The target is a MoaD/ThiS family protein from Lentisphaera.

Target sequence: MNCYHLQYFSLLGDFTKKSSEALNSEAQSPEELYAEIEQIYSFSYDKDKFRVAINDEFSDWNTALNDGDRIVFIPPVAGG

Starting binder sequence: SEQDRRVERVMRRFRRALRREGRFSPDNIRRIAFFLRGVLRATIAQDAGRGMTDDDYLRLLRILAKGMTPAEAARLPAR

Computed backbone of the complex, before any changes:
């Protein structure tokens, strides 16, 4: 059981109705964590449309998570 | 507007941060800032009313810039 700090932007803010949260979780990777929030907030959206960042750096979906990690799921970038 | 003022305020901090880091040329910083200003504006608009802070958006922009190489930045449109 770890505590993760999630920041929600754009679409995920819409799905969760939150800007951020601290979540106690058994997830060991961003892939598992994303599936967990899909279940918690009752939505389904292809994770591969996002990129994941751990502690301010882009990461792979199967990277091992540590207690206290900050996770952001970054939606597709629309250019100006 | 309030959103436009926020965009400009965050973008000033972002450009300053990139200059301090020294990874990108001044021309590449200009290209990155032009590109990400649009991303920032759209994100702020969608997040309206959810208590987001300037620091939240600065962090997002710095993450996005960490994912860019100088070669990628040089291919962005110039303004």
């Amino acid at each position: 059981m770890n505590c993760y700090h999630l920041q929600y932007f754009s679409l995920l803010g819409d799905f969760t109705k939150k800007s951020s949260e601290a979540l106690n979780s058994e997830a060991q990777s961003p892939e598992e964590l994303y599936a967990e929030i899909e279940q918690i907030y009752s939505f389904s959206y292809d994770k591969d449309k996002f990129r994941v960042a751990i502690n301010d750096e882009f990461s792979d979906w199967n990277t091992a998570l540590n207690d206290g990690d900050r996770i952001v799921f970054i939606p597709p970038v629309a250019g100006g | 507007s309030e959103q436009d003022r926020r965009v400009e305020r965050v973008m000033r901090r972002f450009r300053r941060a990139l200059r301090r880091e020294g990874r990108f040329s001044p021309d590449n910083i200009r290209r990155i800032a032009f590109f990400l200003r649009g991303v920032l504006r759209a994100t702020i608009a969608q997040d309206a009313g959810r208590g987001m802070t300037d620091d939240d958006y600065l962090r997002l922009l710095r993450i996005l810039a960490k994912g860019m190489t100088p070669a990628e930045a040089a291919r962005l449109p110039a303004r």

The structures and binding outcomes here are all computed predictions, with no measurements behind them.

## Round 1: Q46N

How does binding shift, if at all, with Q46N?

It is predicted to shift downward, so the starting design remains the running best. In the binder's helix 2, Gln46 rests against target Ser10 and hydrogen-bonds to target Asp14. The shorter asparagine keeps only the Ser10 contact, and binder Arg50 also loses its hydrogen bond to the backbone of target Gly13. The cost may come from this wider disturbance of the polar patch.

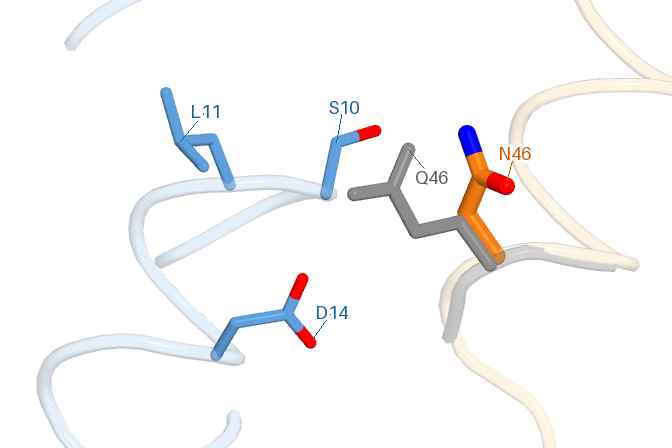
Q46N is shown near target Ser10, Leu11 and Asp14, with the old side chain gray, the new one orange and target residues blue. Here and below, any dashes link polar atoms that lie close in one sampled model; the discussion ignores those that don't recur across predictions.

## Round 2: G67F

Is G67F worth pursuing for binding?

No, it is predicted to bind far worse. Gly67, in the binder's helix 3, only grazes target Phe58. Phenylalanine lies against target Arg51 and Phe58, while binder Lys66 gains contacts with target Glu57 and the backbone of target Asp56. These gains do not explain the drop, though the ring may be too bulky to fit without strain.

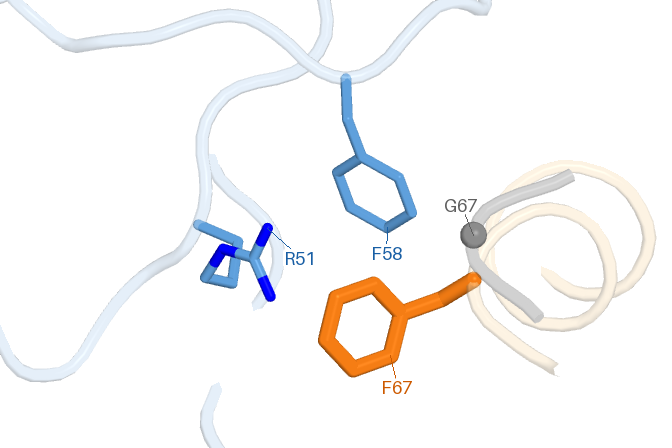
G67F is shown beside target Arg51 and Phe58.

## Round 3: D47L

Is D47L tolerated without loss of affinity?

No, predicted affinity falls steeply. Asp47, in the binder's helix 2, hydrogen-bonds to the backbone of target Ser10. A leucine side chain cannot make that bond, so a polar anchor is probably lost. The mutant cannot be placed reliably on the target, which leaves its contacts unknown.

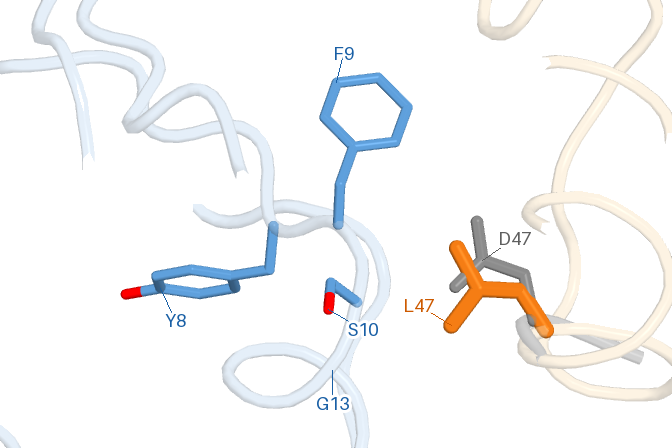
D47L is shown with target Tyr8, Phe9, Ser10 and Gly13.

## Round 4: K66R

Which way, if either, does K66R move binding?

Predicted binding hardly moves, and the running best keeps lysine. At this position in the binder's helix 3, both lysine and arginine merely brush target Asp56 and Glu57. The swap preserves the positive charge and adds no firm contact.

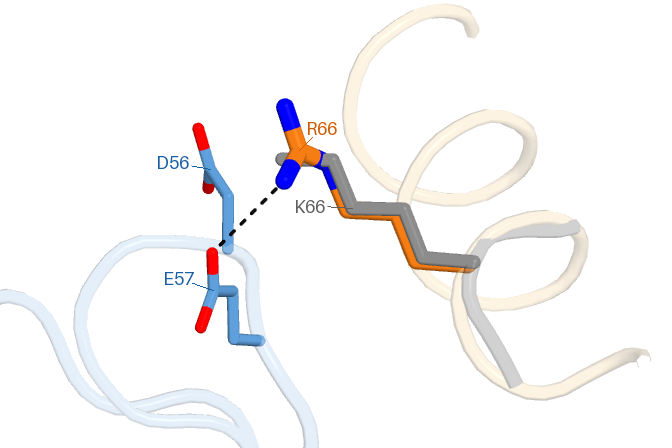
K66R is shown near target Asp56 and Glu57.

## Round 5: L60A

Is the L60A variant worth pursuing?

No, its modelled binding is worse. From the binder's helix 3, Leu60 reaches both Phe9 and Ile74 of the target, whereas alanine reaches only Phe9. Binder Leu64 picks up contact with Ile74, but that apparently does not replace the hydrophobic bulk removed.

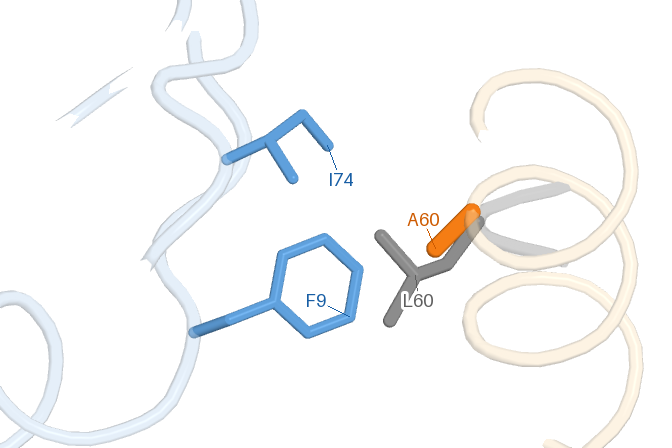
L60A is shown with target Phe9 and Ile74.

## Round 6: D56H+Y57Q

Can the binder take D56H+Y57Q without losing affinity?

No, a large loss is predicted. In helix 3, binder Asp56 touches target Gln7 and Phe9, and binder Tyr57 also leans on Phe9. The new histidine keeps only Gln7, and the glutamine scarcely reaches Phe9. Elsewhere, binder Gln46 switches its hydrogen bond from target Asp14 to Ser10, and binder Arg59 gains one to target Gln7. Uncovering the Phe9 ring is a plausible cause, but neither mutation can be blamed alone.

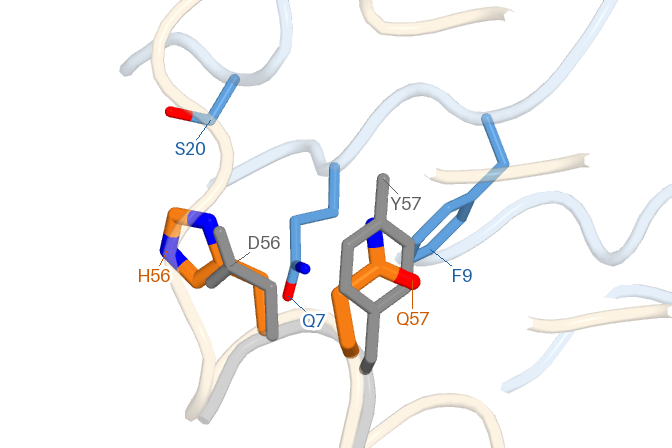
D56H+Y57Q is shown with target Gln7, Phe9 and Ser20.

## Round 7: F34W

Does binding shift with F34W?

No appreciable shift is predicted, and the mutation is not kept. Neither phenylalanine nor the larger tryptophan makes lasting contact with the target from this spot in the binder's helix 2, which likely explains why ring size matters so little.

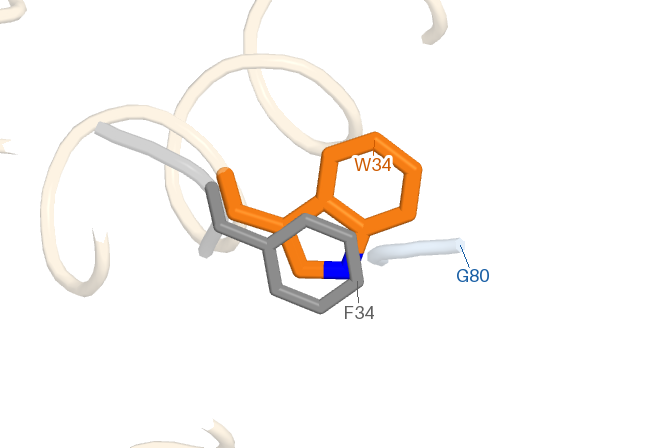
F34W is shown with target Gly80.

## Round 8: F35L+L64I

Is F35L+L64I worth taking further?

Yes, it is predicted to bind better and becomes the running best. In helix 2, binder Phe35 touches target Val77 and Gly79, and leucine retains only Val77. In helix 3, binder Leu64 just skims target Phe58, Ile74 and Val77, while isoleucine settles against Ile74 and Val77. Branching closer to the backbone may suit this hydrophobic surface, although the gain cannot be assigned to either mutation separately.

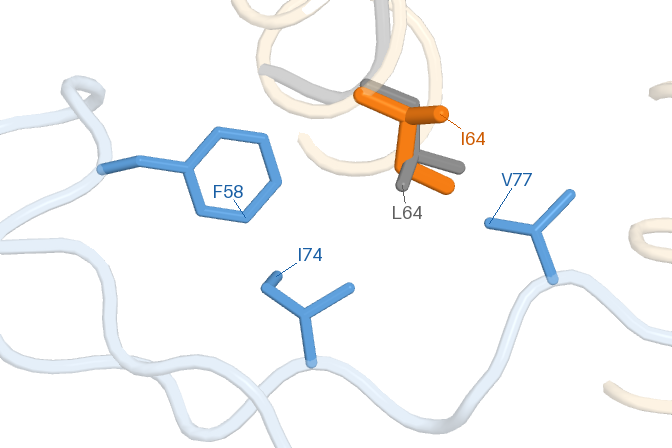
L64I is shown with target Phe58, Ile74 and Val77.

## Round 9: I63Y

Is I63Y tolerated with affinity intact?

No, computed affinity drops sharply. Ile63, in the binder's helix 3, nestles among target Ala53, Asp56, Phe58 and Ile74. The tyrosine variant yields no trustworthy bound arrangement to inspect. A long, rigid ring tipped with a hydroxyl probably fits poorly in this largely hydrophobic site.

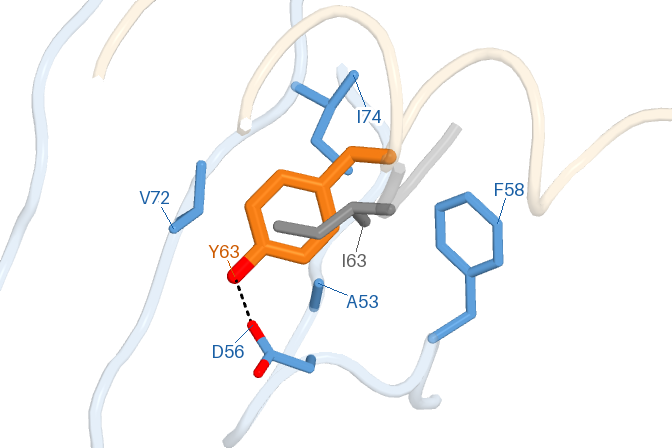
I63Y is shown among target Ala53, Asp56, Phe58, Val72 and Ile74.

## Round 10: R50H

How does binding respond to R50H?

It shifts far downward in the prediction. From the loop between helices 2 and 3, binder Arg50 lies along target Gly13, Asp14 and Lys18, hydrogen-bonding to the Gly13 backbone and forming a salt bridge with Asp14. Its own backbone bonds to target Ser19.

Histidine keeps only the Ser19 bond and some contact with Gly13, and binder Arg59 loses its salt bridge to target Asp56. Being shorter and mostly neutral, histidine likely lacks the reach and charge this site favors.

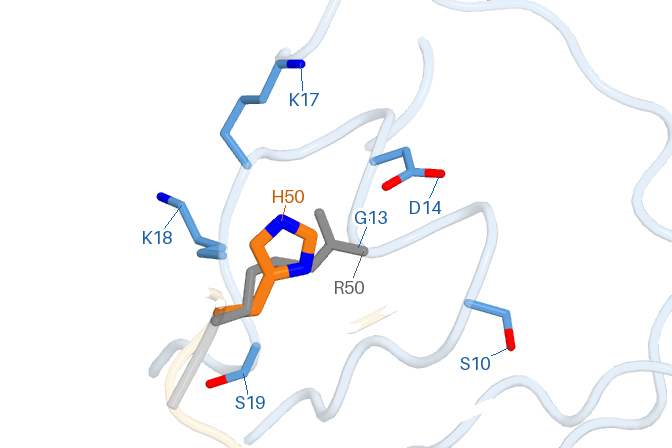
R50H is shown with target Gly13, Asp14, Lys18 and Ser19.

## Round 11: R50A

Is R50A worth pursuing for binding?

No, it is expected to bind far worse. Alanine in this binder loop gives up arginine's salt bridge, hydrogen bonds and packing, leaving a faint touch on target Ser19. Since a small side chain fares badly too, the histidine result probably reflects lost arginine interactions more than an awkward ring.

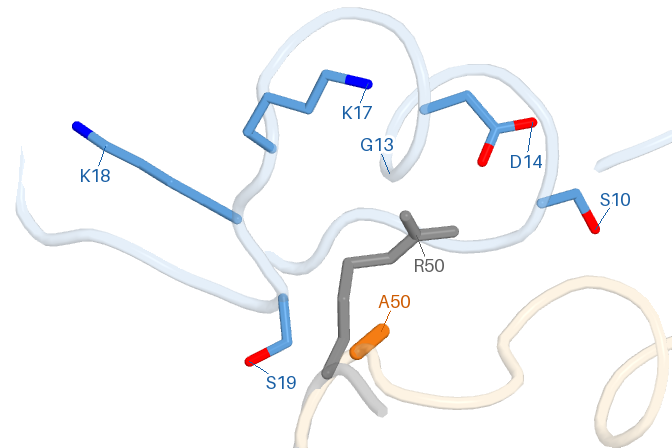
R50A is shown with target Gly13, Asp14, Lys18 and Ser19.

## Round 12: M52I

Is M52I tolerated without loss of affinity?

Yes, and predicted affinity even improves, so M52I joins F35L+L64I in the running best. Both methionine and isoleucine sit against target Phe9 and Ser19 from the binder's loop, so the contacts alone do not explain the gain. The less flexible isoleucine may give up less freedom on binding.

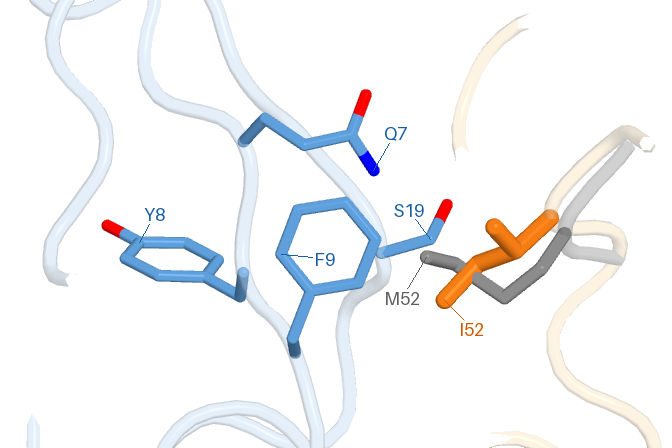
M52I is shown with target Gln7, Tyr8, Phe9 and Ser19.

## Round 13: Q46A+I52T

How does binding shift, if at all, with Q46A+I52T?

Modelled binding stays about level, and the pair is not carried forward. Binder Ala46 still touches target Ser10 but loses glutamine's contact and hydrogen bond with Asp14. Binder Thr52 keeps target Phe9 and lets go of Ser19, while binder Arg50 regains a contact with target Lys18 that the running best lacks. Unless the mutations offset each other, the Gln46 hydrogen bond is dispensable, and its loss alone would not explain round 1.

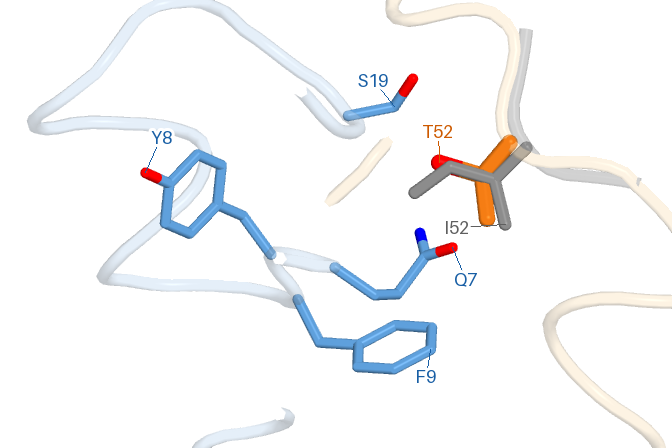
I52T is shown with target Gln7, Tyr8, Phe9 and Ser19.

## Round 14: I52E

Does I52E merit pursuing?

No, predicted binding is worse. Like isoleucine, glutamate reaches target Phe9 and Ser19 from the binder's loop. Binder Arg50 trades its packing against target Asp14 for Lys17 and Lys18, and binder Asp56 gains contact with target Phe9. Methionine, isoleucine and threonine are all neutral, so the penalty may come from placing a charge against the aromatic ring.

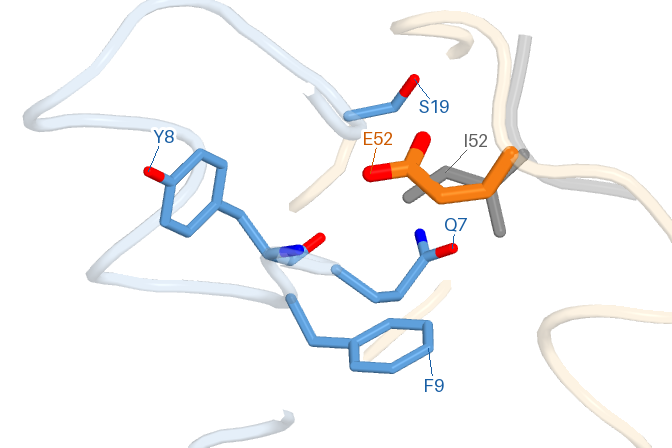
I52E is shown with target Gln7, Tyr8, Phe9 and Ser19.

## Round 15: D47N+R50M

Does affinity hold up under D47N+R50M?

No, affinity is predicted to fall. Binder Asn47 preserves aspartate's contact with target Phe9 and its bond to the Ser10 backbone, and now also rests against Ser10. Binder Met50 lies along target Gly13, Lys17 and Lys18 but lacks arginine's hydrogen bonds and salt bridge. Binder Gln46 gains a bond to target Ser10 and contact with Leu11, while binder Ile63 loses target Ala53.

The drop is milder than with D47L, R50H or R50A, perhaps because the Ser10 backbone bond and a long side chain both survive. The separate effects remain unknown.

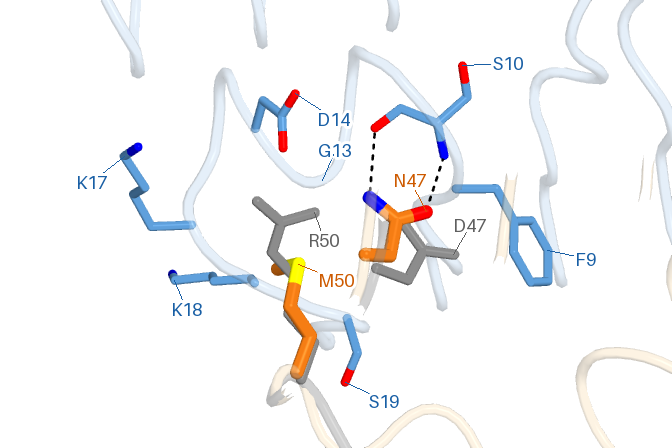
D47N+R50M is shown with target Phe9, Ser10, Gly13, Asp14, Lys17 and Lys18.

## Round 16: G38P+T69S

Does G38P+T69S move binding either way?

Computed binding is about the same, and the running best stands. Binder position 38 is in helix 2 and position 69 is in a loop, and neither engages the target consistently before or after. Proline often disrupts helices, but no cost is evident for this pair.

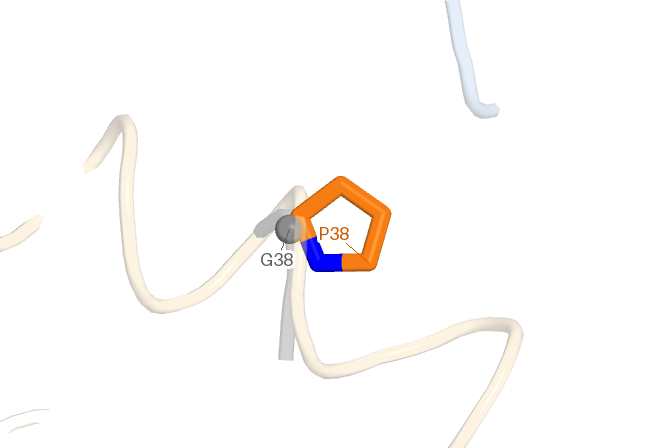
G38P is shown with no target residue near enough to draw.

## Round 17: A42E

Is A42E worth pursuing?

Not for binding, which is predicted to be essentially unchanged. Neither alanine nor glutamate holds a contact with the target from this position in the binder's helix 2, so the new charge presumably stays in water. Binder Leu36 gains contact with target Val77, without evident benefit.

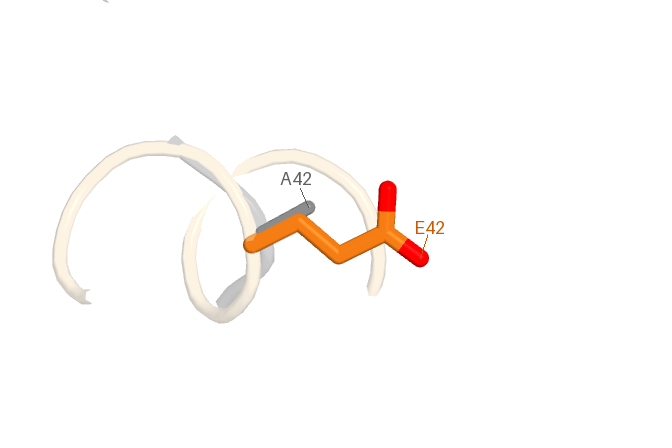
A42E is shown with no target residue within drawing range.

## Round 18: Y57F+K66A

Is Y57F+K66A tolerated without loss of affinity?

No, the predicted loss is large. Both mutations lie in the binder's helix 3. Phe57 lacks tyrosine's hydroxyl but still meets target Phe9. In the running best, binder Lys66 now hydrogen-bonds to the backbone of target Asp56 and forms a salt bridge with target Glu57, and alanine does neither. That loss is the more visible explanation, but a role for the hydroxyl cannot be excluded.

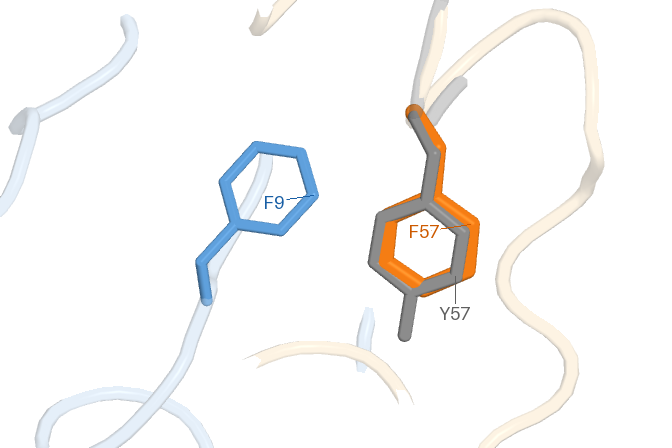
Y57F is shown beside target Phe9.

## What this target wants

The best design overall carries F35L+M52I+L64I and is predicted to bind better than the start, with a confidently modelled interface.

Final binder sequence: SEQDRRVERVMRRFRRALRREGRFSPDNIRRIAFLLRGVLRATIAQDAGRGITDDDYLRLLRIIAKGMTPAEAARLPAR

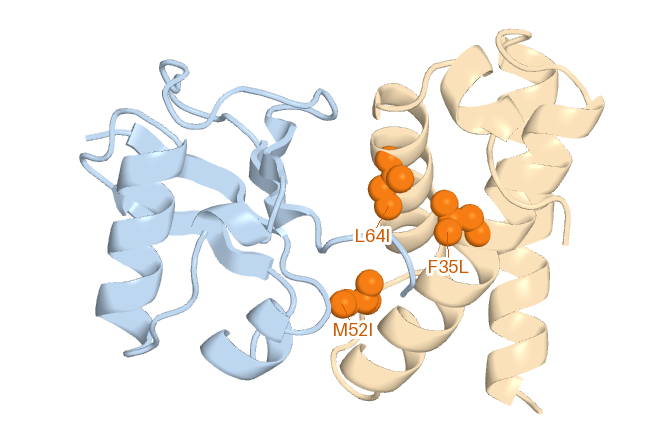
The whole final complex is shown with the target pale blue, the binder pale orange and the side chains that differ from the start as orange spheres.

The predictions favor close, mostly hydrophobic cover for target Phe9, Ile74 and Val77. Binder Thr43, Ile52, Tyr57 and Leu60 surround Phe9, binder Leu60, Ile63 and Ile64 meet Ile74, and binder Val39 and Ile64 meet Val77. Binder position 52 does well with a neutral, branched side chain, and positions 60 and 63 with medium-sized aliphatic ones. Ile64 is supported only together with Leu35.

Around this core, the predictions favor polar anchors on the binder: a hydrogen-bonding aspartate at 47 for the backbone of target Ser10, arginine at 50 for target Gly13 and Asp14, and probably a positive side chain at 66 for target Asp56 and Glu57.

They disfavor aromatic bulk at binder positions 63 and 67, leucine at 47, asparagine at 46, glutamate at 52, alanine at 60, replacement of Arg50, and the pairs D56H+Y57Q and Y57F+K66A. The mutations tried away from the interface, at 34, 38, 42 and 69, make little predicted difference.